# A nanobody against DNA polymerase III subunit chi

The target is bacterial DNA polymerase III subunit chi: MTRVDFYLIDHATDGSQDAAVCKLTHKAFRLGHRIYILTPDFSHAQRLDRLLWIFSAGSFIPHGLNSETPDADMPVLIGYDEPPAAYEDVLIQLTPQVPECFSRFQRVAEVVNGADEDKALARERFRFYRDRGYVLQTHNISAGDFVEA

The starting nanobody, numbered sequentially along its chain, is: QVQLVESGGGSVQAGGSLRLSCAASGRTSSIVLAAWFRQAPGKERENVAVIFFDDGSTYYAESVKGRFTISRDNAKNTVYLQMNSLKPEDTAVYYCAAVARERGPRGGLYPTIYWGQGTQVTVSS

Predicted starting complex, target first:
């Protein structure tokens, strides 16, 4: 059954969400998981694609864009469209509404931006999972590591 | 396929300079970025500098910022790391890496990471 983790960013600034996504991706990759990062749009996917090459001194995680690697056998794939069927381990979820594919994954990581509108939408997504009986946890994190390059 | 060969390593006293070179051969037109990594004894390999080939933008680890410069000579298919104001803690094996976007069996573009063999840099006090 899908487990859902909400990550709340203390003292969030512009870029804090992206840094947290990279950090979570790195951790999940190190644990041997296959990750899909679902973004709201192409621009956000491109930004993360570039950032994953530089976000930390220990990074260099193989990753690609769903729009470019459609049957990808990549440990990390980034897109704004439906994930390929082979991705079932970890969903890093950045869209305003709960995606229809969420229950296919063993784990959903909800990374909440610090803006009031984003927090309000995140509370709606939290309620969605809770009302349906999914296991939920909330975490506080810091997103500072991506600036070391 | 891409092959990377580092050169320019050696010994230098603290405060000195070295320039590392990474010569690329093979399908070099597919390379989208290059990086320098280093690994000191007993430590994990760390990224010290990156250059993106599309716009020339660069990124540096905080420990080397202001002292190291990554650059590229497109005509020679070579990436450089200029290392100034060297410190004993810069002692490590330095590795060149490149990311190439290569077409897979089904036609998609897949990033492949290529590594050089490494070159030793030793900075004595």
């Amino acid at each position: 059954m899908t487990r859902v983790d909400f990550y709340l960013i203390d003292h969030a600034t512009d870029g804090s969400q992206d840094a947290a996504v990279c950090k979570l991706t790195h951790k999940a990759f190190r644990l041997g998981h296959r990750i899909y990062i679902l973004t709201p749009d192409f621009s956000h996917a491109q930004r993360l694609d570039r950032l994953l090459w530089i976000f930390s001194a220990g990074s260099f995680i193989p990753h690609g864009l769903n729009s470019e690697t459609p049957d990808a056998d990549m440990p990390v794939l980034i897109g704004y469209d439906e994930p390929p069927a082979a991705y079932e381990d970890v969903l890093i979820q950045l869209t305003p509404q709960v995606p229809e594919c969420f229950s296919r994954f063993q784990r959903v990581a909800e990374v909440v931006n610090g803006a009031d509108e984003d927090k309000a939408l995140a509370r709606e997504r939290f309620r969605f999972y809770r009302d349906r009986g999914y296991v939920l946890q909330t975490h506080n994190i810091s997103a500072g590591d991506f600036v070391e390059a | 396929q891409v092959q990377l060969v580092e050169s320019g390593g050696g010994s230098v006293q603290a405060g000195g300079s070295l320039r590392l070179s990474c010569a690329a051969s093979g399908r070099t037109s597919s390379i989208v970025l290059a990086a320098w990594f280093r690994q000191a004894p007993g430590k994990e390999r760390e990224n010290v500098a990156v250059i993106f080939f599309d716009d020339g933008s660069t990124y540096y680890a905080e420990s080397v910022k202001g002292r190291f410069t990554i650059s590229r000579d497109n005509a020679k298919n070579t990436v450089y790391l200029q290392m100034n104001s060297l410190k004993p803690e810069d002692t490590a094996v330095y590795y060149c890496a490149a990311v190439a976007r290569e077409r897979g069996p089904r036609g998609g573009l897949y990033p492949t990471i290529y590594w050089g063999q490494g070159t030793q840099v030793t900075v004595s006090s």

Every structure and binding outcome here is computed; nothing has been measured.

## CDR3 near the target's Met74

Binder Tyr110 rests against the target's Thr69, Ala72 and Met74. What verdict would you give p.Tyr110Phe? Neutral; predicted binding is flat, and the starting design remains the current lead. Phenylalanine keeps Thr69 and Met74 while trading Ala72 for Asp71 and Asp73, so the hydroxyl seems dispensable in this setting.

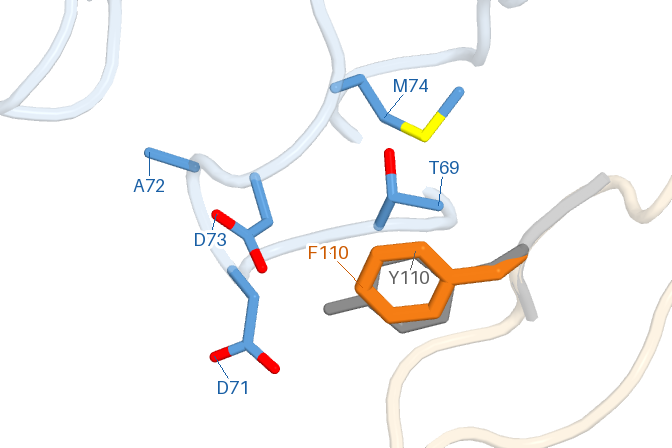
The p.Tyr110Phe site beside target Thr69, Asp71, Asp73 and Met74, with the old side chain gray, the new one orange and target residues blue. In every panel, a dashed line is a polar contact in that particular model; the text goes by what most predictions agree on, which may be fewer bonds.

## CDR2 and CDR1 around the target's Trp53

In CDR2, Tyr59 leans on the target's helical Ile54. How does p.Tyr59Leu fare against the current lead? Far worse, by prediction. Leucine still reaches Ile54, but binder Leu33, Phe52 and Tyr110 each lose a contact, while Arg45 and Arg106 gain some. The broad ring may help seat the whole nanobody.

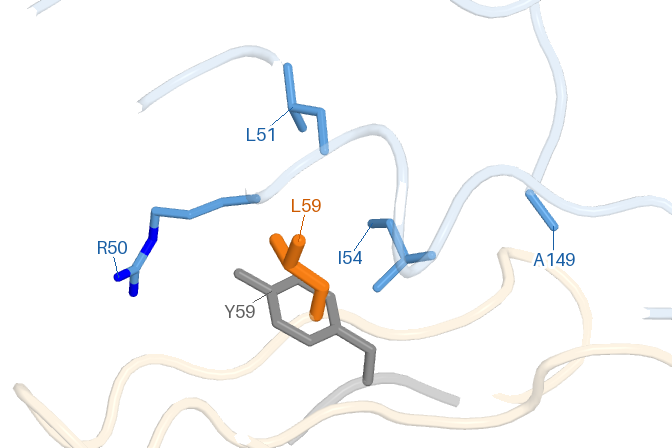
The p.Tyr59Leu site with target Arg50, Leu51 and Ile54.

Nearby, binder Ser57 hydrogen-bonds to the target's Arg50. Does p.Ser57Tyr favour binding or disfavour it? Neither, the prediction suggests. Tyrosine only grazes target Arg50 and Ile54, so the lost bond probably contributes little.

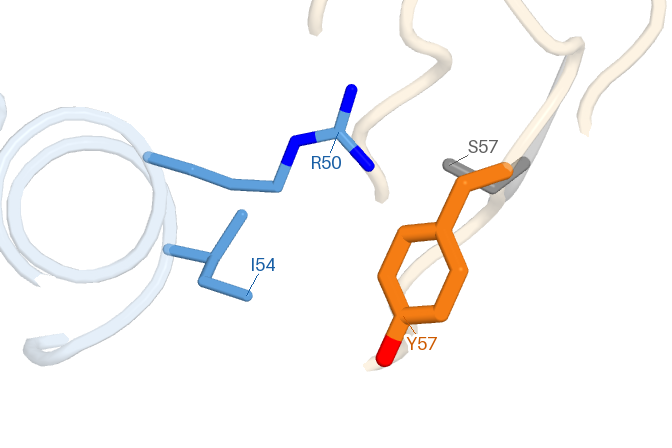
The p.Ser57Tyr site with target Arg50 and Ile54.

Phe52, also in CDR2, lies against the target's Arg50, Trp53 and Ile54. Suppose we introduce p.Phe52Asn: is binding predicted to drop? Yes, steeply. The nanobody can no longer be placed reliably, probably because a short polar amide cannot cover this largely hydrophobic helix face.

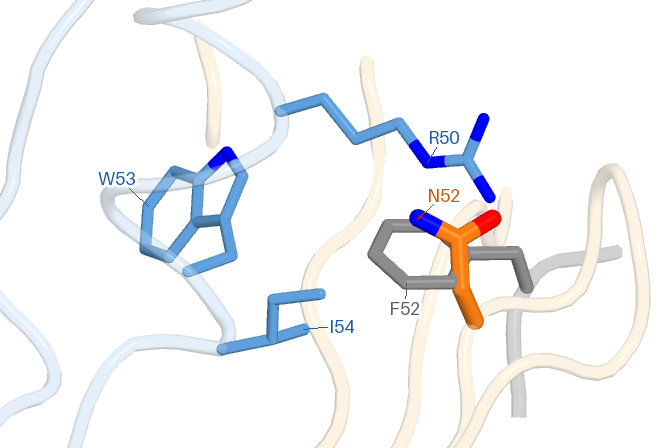
The p.Phe52Asn site with target Arg50, Trp53 and Ile54.

What is your verdict on p.Phe52Arg, which replaces the same ring? Strongly unfavourable; predicted binding falls, again with no dependable arrangement of the complex. Arginine has length but lacks the nonpolar face, and its charge may be unwelcome beside the target's Arg50.

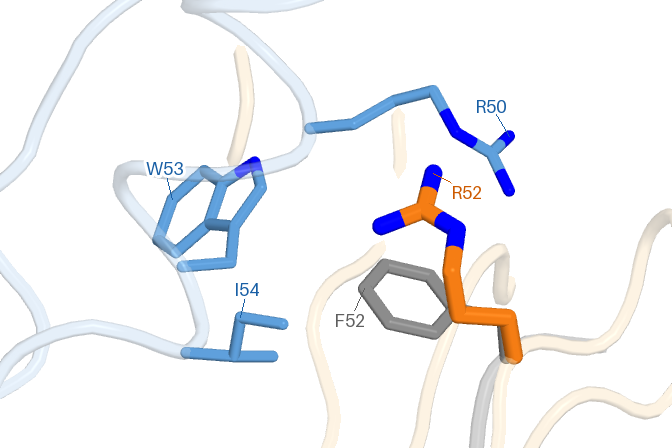
The p.Phe52Arg site with target Arg50, Trp53 and Ile54.

In CDR1, Leu33 touches the target's Trp53 and Phe60. How does p.Leu33Glu compare with the current lead? It is predicted to fare much worse, and its position on the target becomes uncertain. Burying a carboxylate against these aromatic rings would likely cost water contacts that nothing replaces.

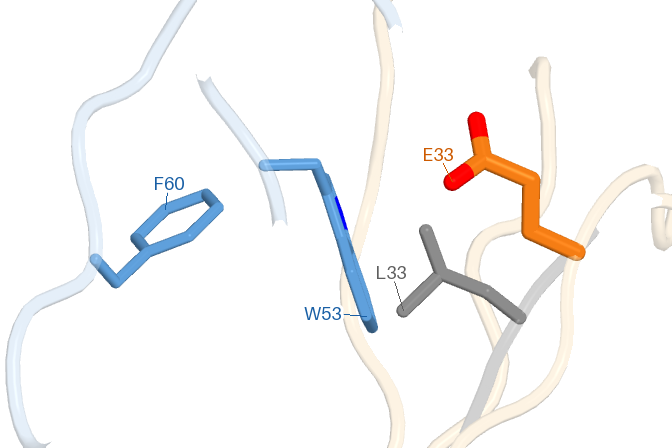
The p.Leu33Glu site with target Trp53 and Phe60.

Back at binder Phe52, which spans target Arg50, Trp53 and Ile54, does p.Phe52Gln help or hinder? It hinders predicted binding, though less than asparagine or arginine. Glutamine holds on to Arg50 alone. Being longer than asparagine and uncharged may limit the damage, but none of these polar replacements matches the ring.

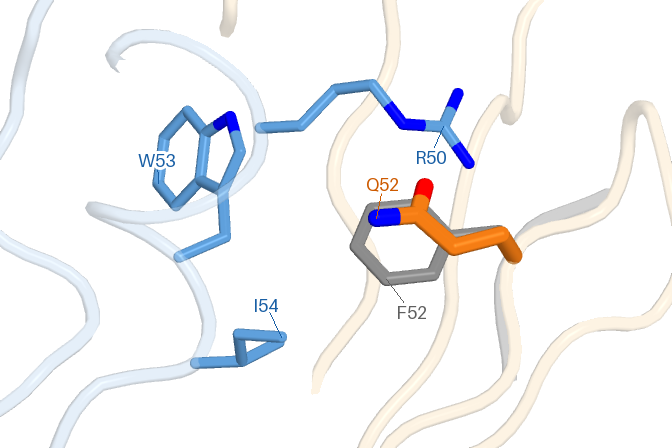
The p.Phe52Gln site with target Arg50, Trp53 and Ile54.

## CDR3 near the target's Pro70 and Phe60

Binder Gly108 just brushes the target's Glu68 and Pro70. With p.Gly108Arg, should we expect binding to drop? Yes, it is predicted to drop. Arginine settles against Pro70, but binder Leu109 loses its backbone hydrogen bond with Glu68, and binder Pro111 leaves target Trp53. Glycine may permit a loop shape that arginine disturbs.

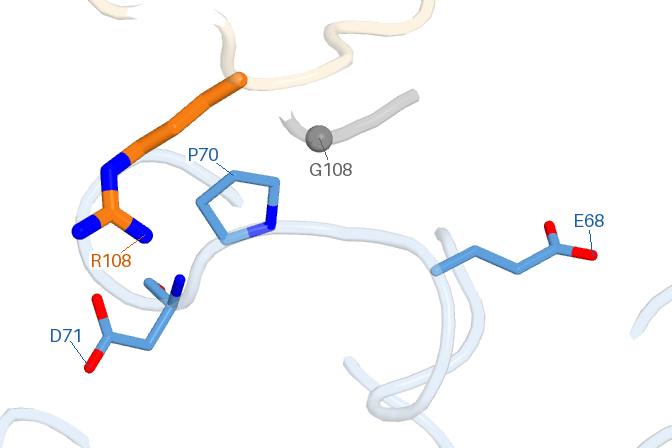
The p.Gly108Arg site with target Glu68, Pro70 and Asp71.

Binder Val99 sits against the target's Trp53 and Phe60. How would you judge p.Val99Leu? Unfavourable; modelled binding goes down. Leucine keeps Trp53, but both it and binder Ala97 lose touch with Phe60. Since both side chains are hydrophobic, size or branching is the likely problem.

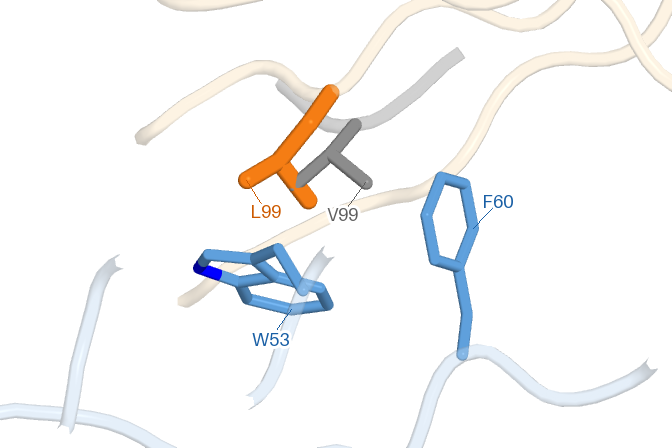
The p.Val99Leu site with target Trp53 and Phe60.

## CDR2 and CDR1 at the target's Arg50 and Phe60

Binder Asp54 forms a salt bridge with the target's Arg50. How does p.Asp54Trp fare beside the current lead? Far worse, the prediction says. Tryptophan hardly meets Arg50. The lost charge pairing is a likely cause, although this step cannot separate it from the added bulk.

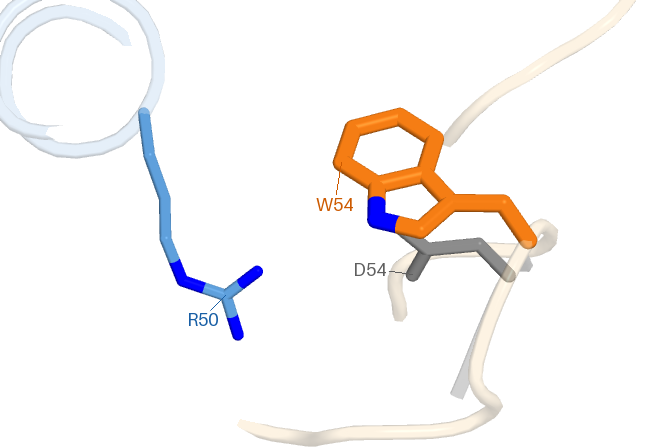
The p.Asp54Trp site with target Arg50.

Consider binder Leu33 again, against target Trp53 and Phe60. Does p.Leu33Arg favour binding or disfavour it? It strongly disfavours predicted binding, and no trustworthy placement emerges. Positive charge apparently suits this aromatic patch no better than negative.

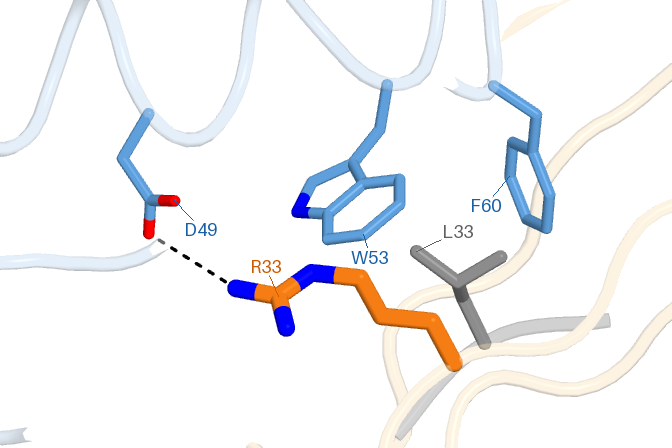
The p.Leu33Arg site with target Asp49, Trp53 and Phe60.

Assume that leucine is replaced through p.Leu33Ser instead. Is binding predicted to drop? Yes, sharply, and the docking is again uncertain. Serine is small and neutral, so charge alone cannot explain this position. All three replacements give up leucine's nonpolar bulk, which is probably what matters.

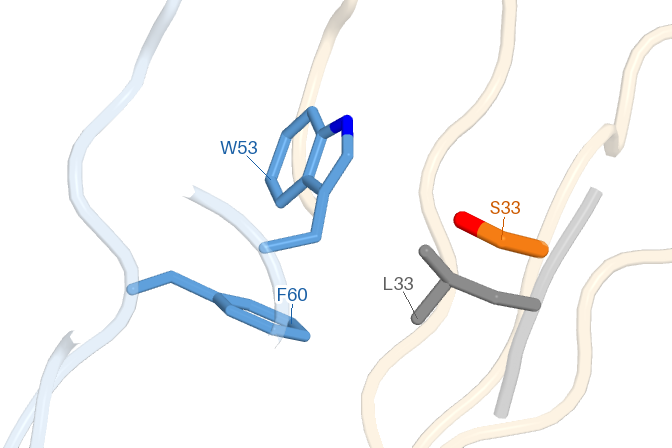
The p.Leu33Ser site with target Trp53 and Phe60.

Binder Ser57 still has its hydrogen bond to target Arg50. What verdict does p.Ser57Gly deserve? Neutral; computed binding stays level, and the current lead is still the starting design. Glycine barely reaches Arg50. With both tyrosine and glycine tolerated, this position looks peripheral.

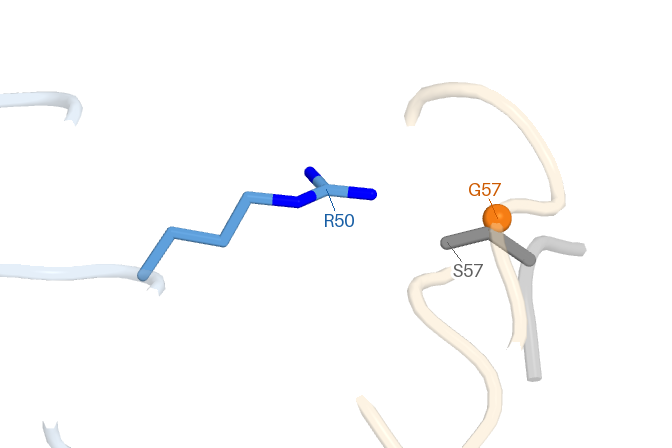
The p.Ser57Gly site with target Arg50.

## CDR3 from the target's Glu68 to Met74

Binder Leu109 makes a backbone-to-backbone hydrogen bond with the target's Glu68. How does p.Leu109Ile compare with the current lead? It is predicted to fare better, and takes over as the current lead. The backbone bond survives, and binder Tyr110 gains a hydrogen bond to target Asp71, while binder Ala97 slips off target Phe60. Isoleucine branches close to the backbone and may steady the loop, though the contacts do not settle the cause.

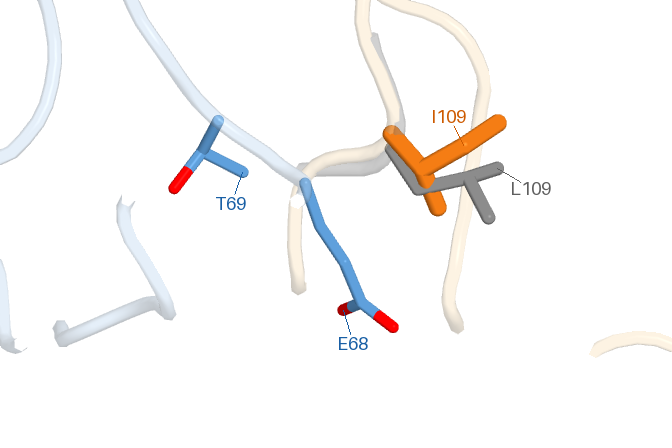
The p.Leu109Ile site with target Glu68 and Thr69.

With Ile109 in place, binder Tyr110 touches the target's Thr69 and hydrogen-bonds to its Asp71. Does p.Tyr110Arg favour binding or disfavour it? It favours predicted binding, and is carried forward. Arginine forms a salt bridge with target Asp73 and lies along Met74. The binder's Ile109 also gains a backbone hydrogen bond to target Thr69, and its Ile113 reaches target Pro62. This acidic loop probably rewards a positive charge, which neither tyrosine nor phenylalanine supplies.

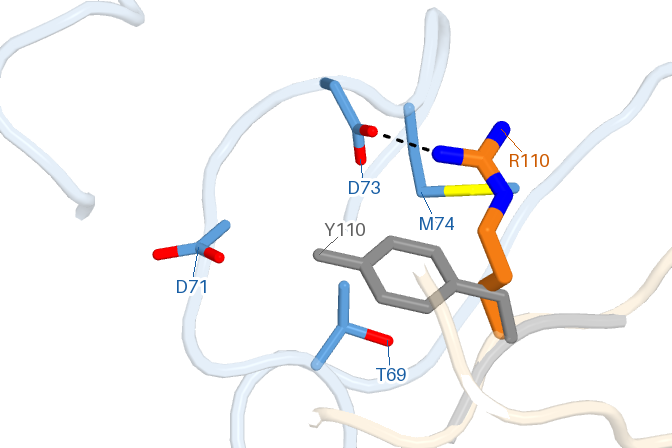
The p.Tyr110Arg site with target Thr69, Asp71, Asp73 and Met74.

## The interface as a whole

The best design overall is p.Leu109Ile+p.Tyr110Arg, with a confidently modelled interface and far better predicted binding than the start.

Its sequence is: QVQLVESGGGSVQAGGSLRLSCAASGRTSSIVLAAWFRQAPGKERENVAVIFFDDGSTYYAESVKGRFTISRDNAKNTVYLQMNSLKPEDTAVYYCAAVARERGPRGGIRPTIYWGQGTQVTVSS

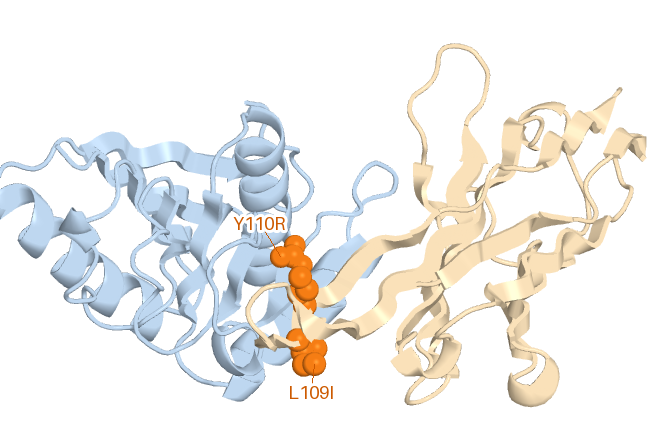
The final complex, with the target pale blue, the binder pale orange and the side chains changed by p.Leu109Ile+p.Tyr110Arg as orange spheres.

So what does this target want? Over its Trp53, Ile54 and Phe60, the predictions favour well-fitted hydrophobic side chains: the binder's Leu33, aromatic Phe52 and Tyr59, and compact Val99. They disfavour polar or charged replacements at 33 and 52, and even leucine at 59 or 99. Binder Phe37, Ala97, Ile113 and Trp115 also surround Phe60, but are untested.

Around that patch, the predictions favour complementary charges: binder Asp54 facing target Arg50, and binder Arg110 facing target Asp73. Tryptophan at 54 is best avoided, whereas binder position 57 tolerates both small and large residues.

Along the target's Glu68 and Thr69, they favour the binder's Gly108 and Ile109, with backbone hydrogen bonds intact. Arginine is disfavoured at 108 despite the acidic residues nearby, so a positive charge seems to help only where the loop can accommodate it.